The starting design was a 125-residue nanobody that had no reliable position on its target, the BTB/POZ domain-containing protein At4g08455 from Arabidopsis thaliana. Nothing was measured: all structures and outcomes here came from computational prediction. Residues are numbered sequentially along each chain, not by an antibody scheme.

Target sequence: MRCISCREEYLPRNAGTCKECYVEAGETEEELKREIDDLKAKVAFLRLSSSLDHGTSSTSRSFTDVVLIASEDNAGSPPIPAHKSVLVSRSPVFKAMLENEMEESLSGTIKISDVSYDALRTFVYYLYTAEACLDEQMACDLLVMSEKYQVKHLKSYCERFLVTKLSPDNSLMTYAFAHQHNAKHVLDAALSQIVENMDKLTKREEYMELVEKDPRLIVEIYEAYLSKQVNTAAGGTSTSKTS

Starting nanobody: EVQLVESGGGLVQPGGSLRLSCAASGFTFSKYAMYWVRQAPGKGLEWVSEITSYGSYTKYPDSVKGRFTISRDNAKNTLYLQMNSLRPEDTAVYYCAAGSYKVRGWPTSEYFDYRGQGTLVTVSS

Folding the sequences together gives this model.
Amino acid sequence: MRCISCREEYLPRNAGTCKECYVEAGETEEELKREIDDLKAKVAFLRLSSSLDHGTSSTSRSFTDVVLIASEDNAGSPPIPAHKSVLVSRSPVFKAMLENEMEESLSGTIKISDVSYDALRTFVYYLYTAEACLDEQMACDLLVMSEKYQVKHLKSYCERFLVTKLSPDNSLMTYAFAHQHNAKHVLDAALSQIVENMDKLTKREEYMELVEKDPRLIVEIYEAYLSKQVNTAAGGTSTSKTS
Amino acid sequence: EVQLVESGGGLVQPGGSLRLSCAASGFTFSKYAMYWVRQAPGKGLEWVSEITSYGSYTKYPDSVKGRFTISRDNAKNTLYLQMNSLRPEDTAVYYCAAGSYKVRGWPTSEYFDYRGQGTLVTVSS
Repeated sequence: MRCISCREEYLPRNAGTCKECYVEAGETEEELKREIDDLKAKVAFLRLSSSLDHGTSSTSRSFTDVVLIASEDNAGSPPIPAHKSVLVSRSPVFKAMLENEMEESLSGTIKISDVSYDALRTFVYYLYTAEACLDEQMACDLLVMSEKYQVKHLKSYCERFLVTKLSPDNSLMTYAFAHQHNAKHVLDAALSQIVENMDKLTKREEYMELVEKDPRLIVEIYEAYLSKQVNTAAGGTSTSKTS
Repeated sequence: EVQLVESGGGLVQPGGSLRLSCAASGFTFSKYAMYWVRQAPGKGLEWVSEITSYGSYTKYPDSVKGRFTISRDNAKNTLYLQMNSLRPEDTAVYYCAAGSYKVRGWPTSEYFDYRGQGTLVTVSS
């Protein structure tokens, strides 16, 4: 009997992998486990989450040199202290803002009036840690922010999350959202759902909303639907026959 | 870098007219519904006008309907607001803004994706 890994002959019984290849695979697995643990330790070392814990401290020794403010309401949100060096290293937009002696660089305050406090706080946390707790709303909010501040890693993270939440019920407006923000992975997934459920979706209120607000998206959806119908017809599978 | 730069504000007498412009860059202007919003001194933001990405639909609150006209030129990446029959209560900083589509079934923010720095309009005798 031959080992499926090394092709060496060995005595029969429970064949497929010889003892030597099985032991070697186990050693390789342990080496990979050690490498993963080492990388996790390196990531834990590089994460800056402890720098954010000073956000509740009044000590002047936190070394933060800028604050971000989500100032959408009159009561104001708590300022989010941060480090210019972190913002600049993670975002080309913050780099341009803070290096060009704009008002934000001189005052040490960045007002972001088009975002909730929770979204801004989560966004800043991601810049320090590469982690974010997502739900559908947060993923949409952070995707928009990631595009605005050119944080590609976060945009990809949000896209993967949103694809997992896609359903026929939300596919039309998800398509519109993804098209607007150039979220290609979400766009393609949403378009596939729309095309597969076209007859049900044209009766929904969201369909009429898109016709009114952006009829070119409707044209693109119909063009994709027609292309699929032509390819299905050209594929020419025999129709199933009933009684 | 995304920029929305408003211009055309100034001092005008009641009953007068102004035309605001907003030059957009750094994003695909034609993919966005665009808005004018304003902030009077000591007050919150008030929605003033909306126009769809290709200009096929416009919307106004009752406070400005019939007096204000929003338009856009996607070839020039420019948004406009024609303001006629101006009143002292129209005094505000006027901002150009771009908004995301809302996804039903997902809670989404009502905040704008992008907003400019604003241009001051003062209506006073």

The first variant had tryptophan in place of Ala33 in CDR1 and serine in place of both Thr52 and Tyr54 in CDR2. It fared as poorly in the calculation as the start. Neither could be placed with confidence, leaving no contacts to interpret, and the start remained the parent sequence, the best design so far.

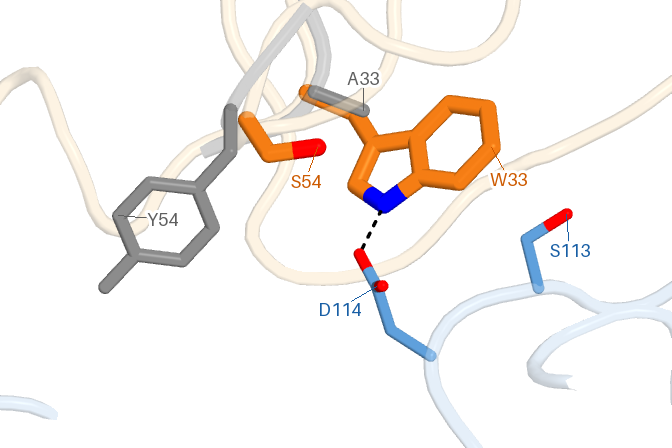
Tryptophan in place of Ala33 and serine in place of Tyr54 (old side chains gray, new orange), with target Ser113 and Asp114 (blue) and the old binder overlaid on the new pose. Throughout, dashed lines are the polar contacts of just the one model drawn; the discussion ignores those that don't recur across predictions.

Lysine in place of Arg104 and tyrosine in place of Ser109, both in CDR3, left the prediction equally poor. The nanobody's position was still undefined, and both mutations were dropped.

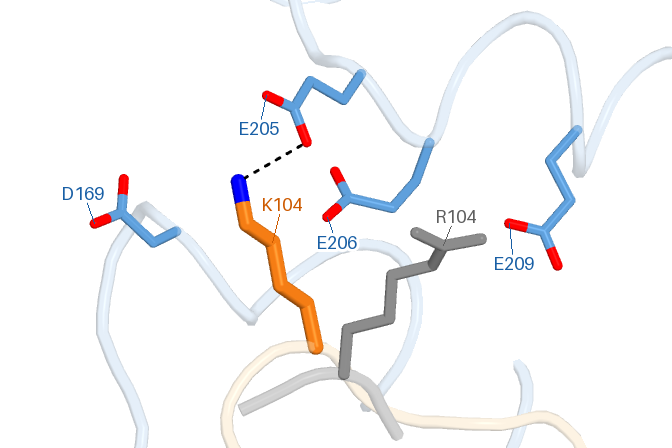
Lysine in place of Arg104, with target Asp169, Glu205, Glu206 and Glu209.

With serine in place of both Thr52 and Tyr54 and glutamine in place of Asp113 in CDR3, the nanobody was predicted to bind better. It now settled on a largely helical surface. Ser52 lay against target Lys213 and hydrogen-bonded to its backbone, Ser54 grazed target Arg216, and Gln113 brushed target Asp114, Val144 and His181. The same serines had not helped alongside Trp33, so either removing the charge at 113 or omitting that bulky tryptophan may have mattered. This became the parent sequence.

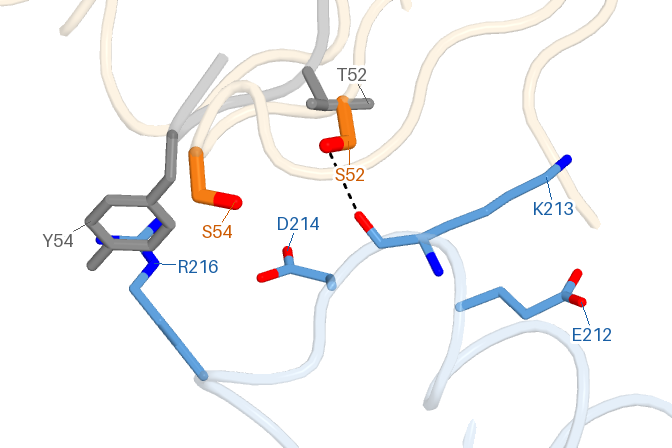
Serine in place of Thr52 and Tyr54, with target Glu212, Lys213, Asp214 and Arg216.

Phenylalanine in place of Trp106 in CDR3, with aspartate in place of Gln113, made little difference to predicted binding. Trp106 had rested on target Met173, Glu209, Leu210 and Lys213, hydrogen-bonding to Glu209. Phenylalanine, whose ring cannot donate that bond, lay instead on target Glu136, Cys140 and Leu162, perhaps an even trade of surfaces. Asp113 sat against target Val144. Neither mutation was kept.

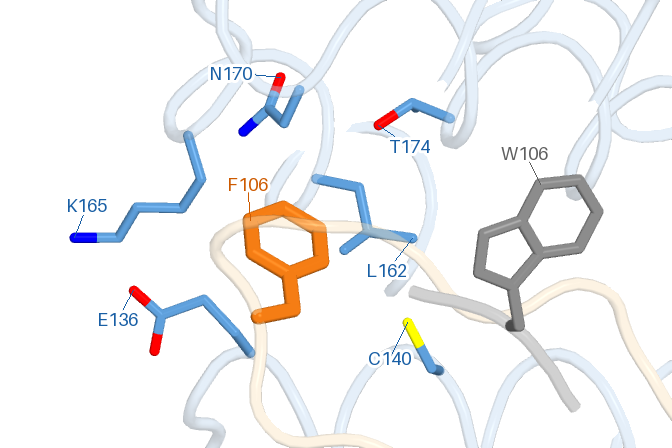
Phenylalanine in place of Trp106, with target Glu136, Cys140 and Leu162 and the old binder overlaid on the new pose.

A CDR3 variant with arginine in place of Lys102, lysine in place of Arg104 and aspartate in place of Gln113 was disfavored by the calculation, though with some doubt. In the parent sequence, Arg104 formed a salt bridge with target Glu136, while Lys102 only skimmed target Gln137 and Met173. The variant had no dependable placement, so its contacts offered no explanation.

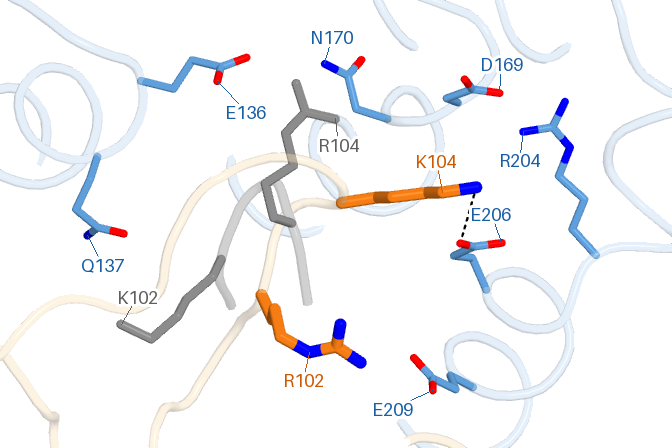
Arginine in place of Lys102 and lysine in place of Arg104, with target Glu136, Gln137, Asp169 and Glu206.

Arginine in place of Thr28 and threonine in place of Lys31 in CDR1, with aspartate in place of Gln113, gave far worse predicted binding. The defined pose disappeared. Thr28 had made no lasting contact, but Lys31 had hydrogen-bonded to target His179, Gln180 and Asn182. Threonine may be too short to maintain that network, although its effect was not isolated.

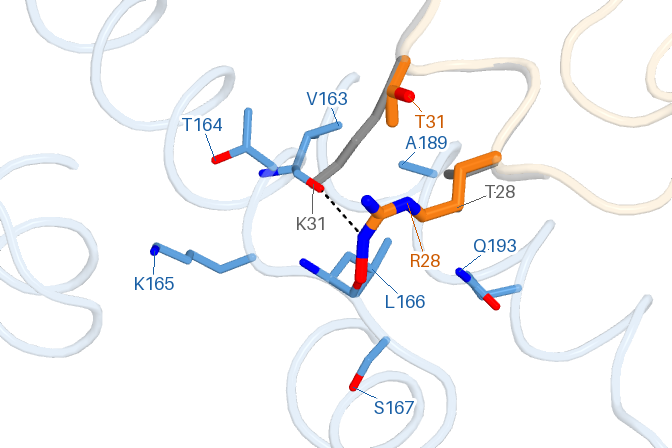
Arginine in place of Thr28 and threonine in place of Lys31, with target Val163 to Ser167 and the old binder overlaid on the new pose.

Glutamate in place of Ser54, paired with aspartate in place of Gln113, was strongly disfavored by the calculation. Both old residues had touched the target only lightly, so lost contacts hardly explained why the nanobody no longer settled. Two added negative charges may have suited a site rich in acidic residues poorly.

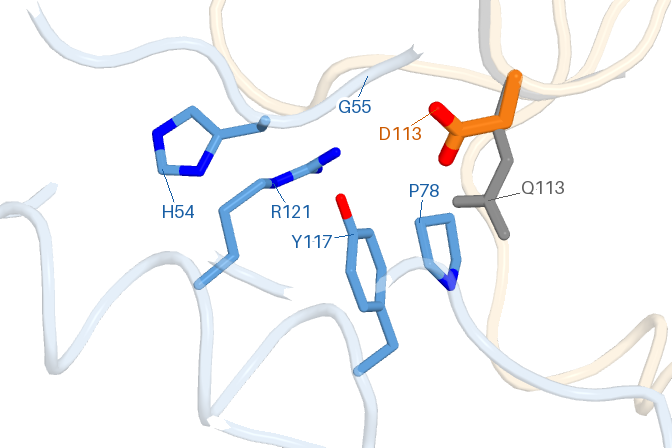
Aspartate in place of Gln113, with target His54, Tyr117 and Arg121 and the old binder overlaid on the new pose.

The next variant carried glutamine in place of Ser53, phenylalanine in place of Arg104 and glutamine in place of Glu110, and was predicted to bind far better. Position 104 exchanged its salt bridge for packing against target Glu136, Cys140 and Leu162, the patch Phe106 had found earlier, suggesting that this partly nonpolar surface suits an aromatic ring. In CDR2, Gln53 retained serine's hydrogen bond to target Asp214 and added packing there. Position 110 made no steady contact either way. Binder Tyr101 gained packing against target Asp214 and Leu217, while binder Trp106 lost its hold on target Leu210 and Lys213. No single mutation could be credited, and all three entered the parent sequence.

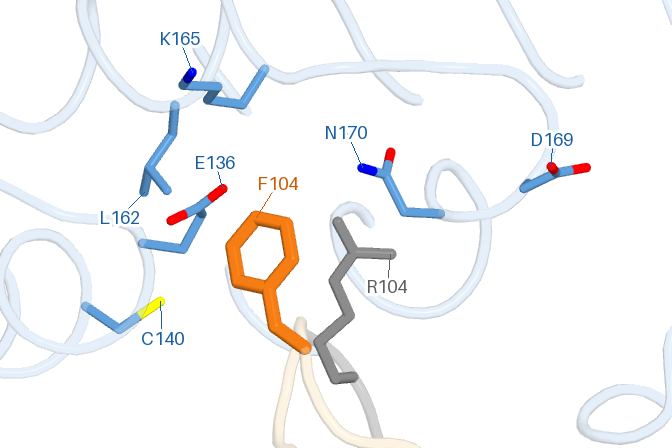
Phenylalanine in place of Arg104, with target Glu136, Cys140, Leu162 and Lys165.

On its own, arginine in place of Lys102 probably made predicted binding worse. Either side chain merely grazed target Gln137 and Met173. Binder Lys31 lost its hydrogen bond to target Asn182, but other contacts formed, so the cause was unclear. The parent sequence stood.

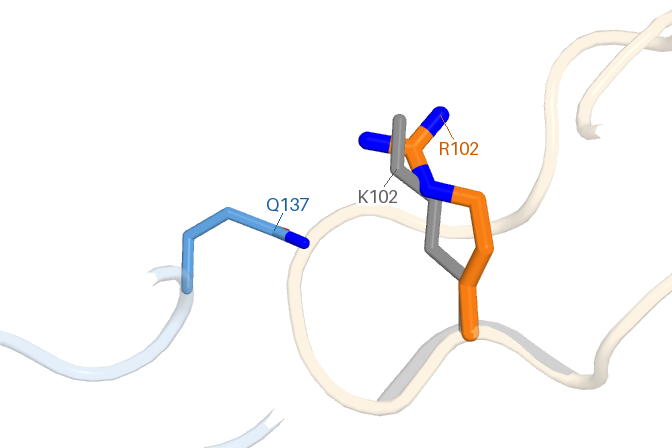
Arginine in place of Lys102, with target Gln137.

A variant with histidine in place of Tyr57 in CDR2 and phenylalanine in place of Tyr101 in CDR3 was predicted to bind worse. Tyr57 had covered target Glu212 and Lys213, whereas the smaller histidine reached only Glu212. Lacking the hydroxyl, Phe101 lost the hydrogen bond to target Asp214, and it no longer lay against target Met173 or Phe177. The pose shifted, breaking the salt bridge from binder Glu50 to target Lys213. Either tyrosine may have been holding the orientation.

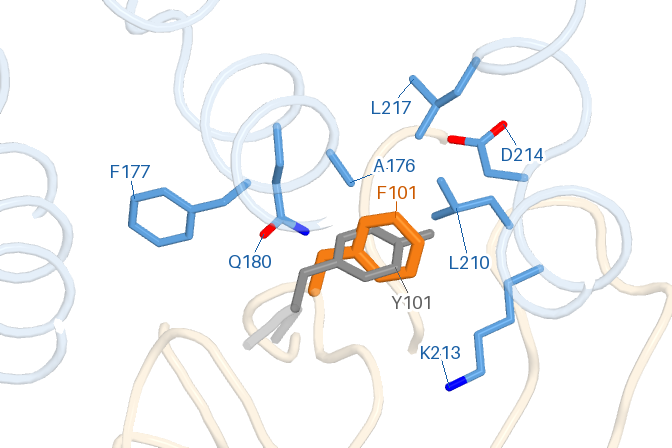
Phenylalanine in place of Tyr101, with target Ala176, Gln180, Leu210, Asp214 and Leu217.

Proline in place of Val103 in CDR3, together with aspartate in place of Gln113, was disfavored by the calculation. Proline kept valine's contacts with target Cys140, Thr174 and Phe177, and Asp113 even added a hydrogen bond to target His181. The losses lay elsewhere: binder Ser100 stopped bonding to target Gln180, and binder Trp106 left target Met173 and Glu206. Proline's rigid backbone may have reshaped the loop, though the added charge could also have contributed.

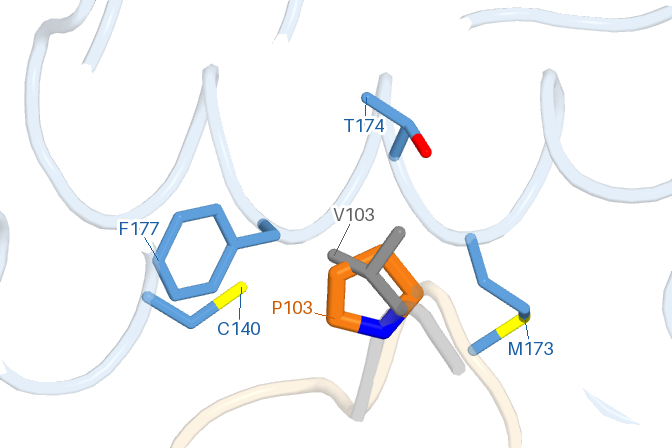
Proline in place of Val103, with target Cys140, Met173, Thr174 and Phe177.

Arginine in place of Lys102, lysine in place of Trp106 and glycine in place of Pro107 were together favored by the calculation. Lys106 gave up tryptophan's contacts with target Met173, Glu206 and Glu209, and Arg102 and Gly107 made only glancing contact. Binder Thr108 took over that surface, adding a backbone hydrogen bond to target Glu209. Exchanging a proline that had no steady contact for flexible glycine plausibly let the loop settle there, but this was not tested alone. The variant became the parent sequence.

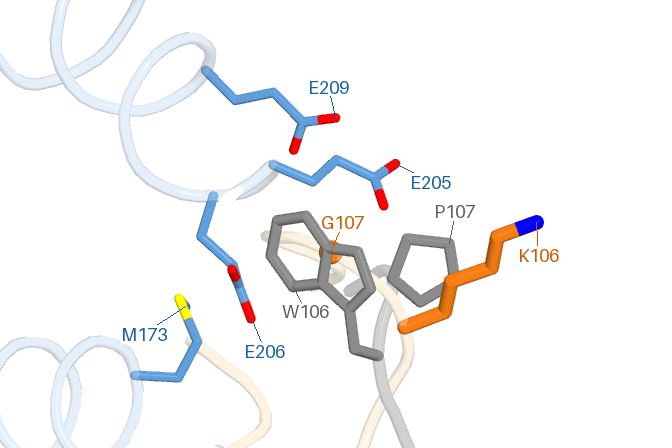
Lysine in place of Trp106 and glycine in place of Pro107, with target Met173, Glu205, Glu206 and Glu209.

Histidine in place of Gln113 left predicted binding about the same. Both polar side chains leaned on target Val144, apparently interchangeably, and glutamine was retained.

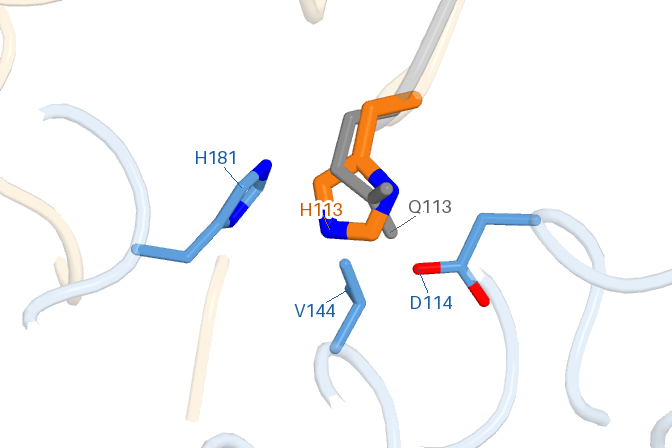
Histidine in place of Gln113, with target Asp114, Val144 and His181.

With glutamine in place of Gly99 and methionine in place of Tyr101, both in CDR3, the nanobody was predicted to bind far worse. Gly99 had made a backbone hydrogen bond to target Gln180, which Gln99 scarcely reached, perhaps because a side chain hindered close approach. Met101 kept its own backbone bond to that residue but lost tyrosine's hydrogen bond to target Asp214 and its packing against target Leu210 and Leu217. Binder Gln53 also lost its bond to target Asp214. Both mutations were discarded.

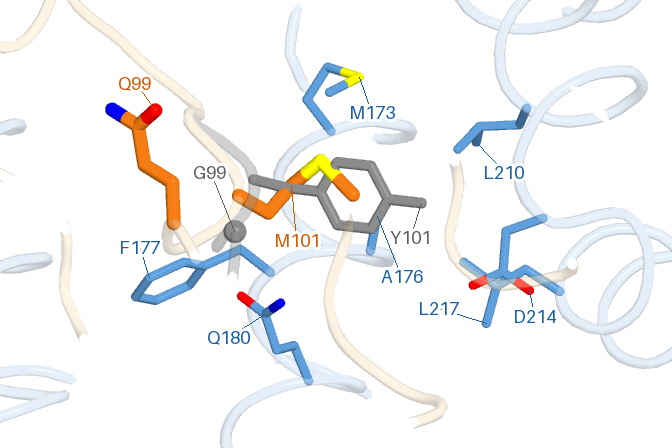
Glutamine in place of Gly99 and methionine in place of Tyr101, with target Met173, Gln180, Leu210, Asp214 and Leu217.

The best design overall differed from the start by Ser52, Gln53, Ser54, Arg102, Phe104, Lys106, Gly107, Gln110 and Gln113. It had a confidently modelled interface and was predicted to bind far better than the start.

Final nanobody: EVQLVESGGGLVQPGGSLRLSCAASGFTFSKYAMYWVRQAPGKGLEWVSEISQSGSYTKYPDSVKGRFTISRDNAKNTLYLQMNSLRPEDTAVYYCAAGSYRVFGKGTSQYFQYRGQGTLVTVSS

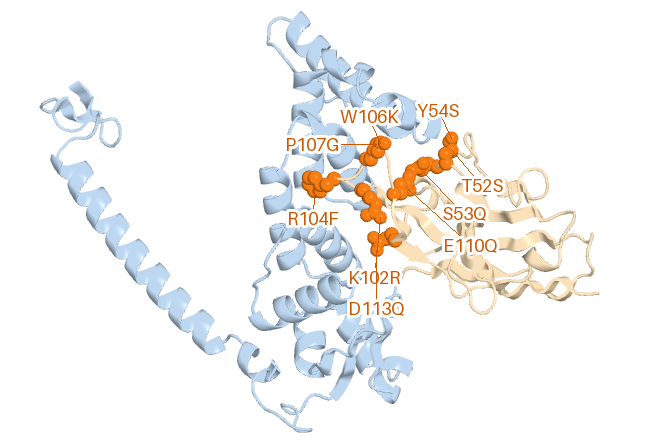
The whole final complex, with the target pale blue, the binder pale orange and side chains that differ from the start as orange spheres.

Against this target, the predictions favored a CDR3 that laid nonpolar side chains across the helices: phenylalanine at 104 on target Cys140 and Leu162, valine at 103 on target Thr174 and Phe177, and tyrosine at 101 among target Met173, Leu210 and Leu217, with a hydrogen bond to target Asp214. Binder Thr108, following a glycine, covered the surface around target Glu209. Polar contacts surrounded this core. Binder Lys31, Tyr32, Gly99 and Ser100 hydrogen-bonded along target His179 to Asn182, binder Glu50, Ser52 and Tyr57 enclosed target Lys213, and binder Gln53 held target Asp214. Position 113 accepted glutamine or histidine.

The predictions argued against replacing the binder's Tyr57 or Tyr101, enlarging Gly99, shortening Lys31, putting proline at 103, or adding negative charge at 54 or 113. These cautions all came from combined mutations, and aspartate at 113 was tolerated once, so each is a tendency rather than an isolated effect.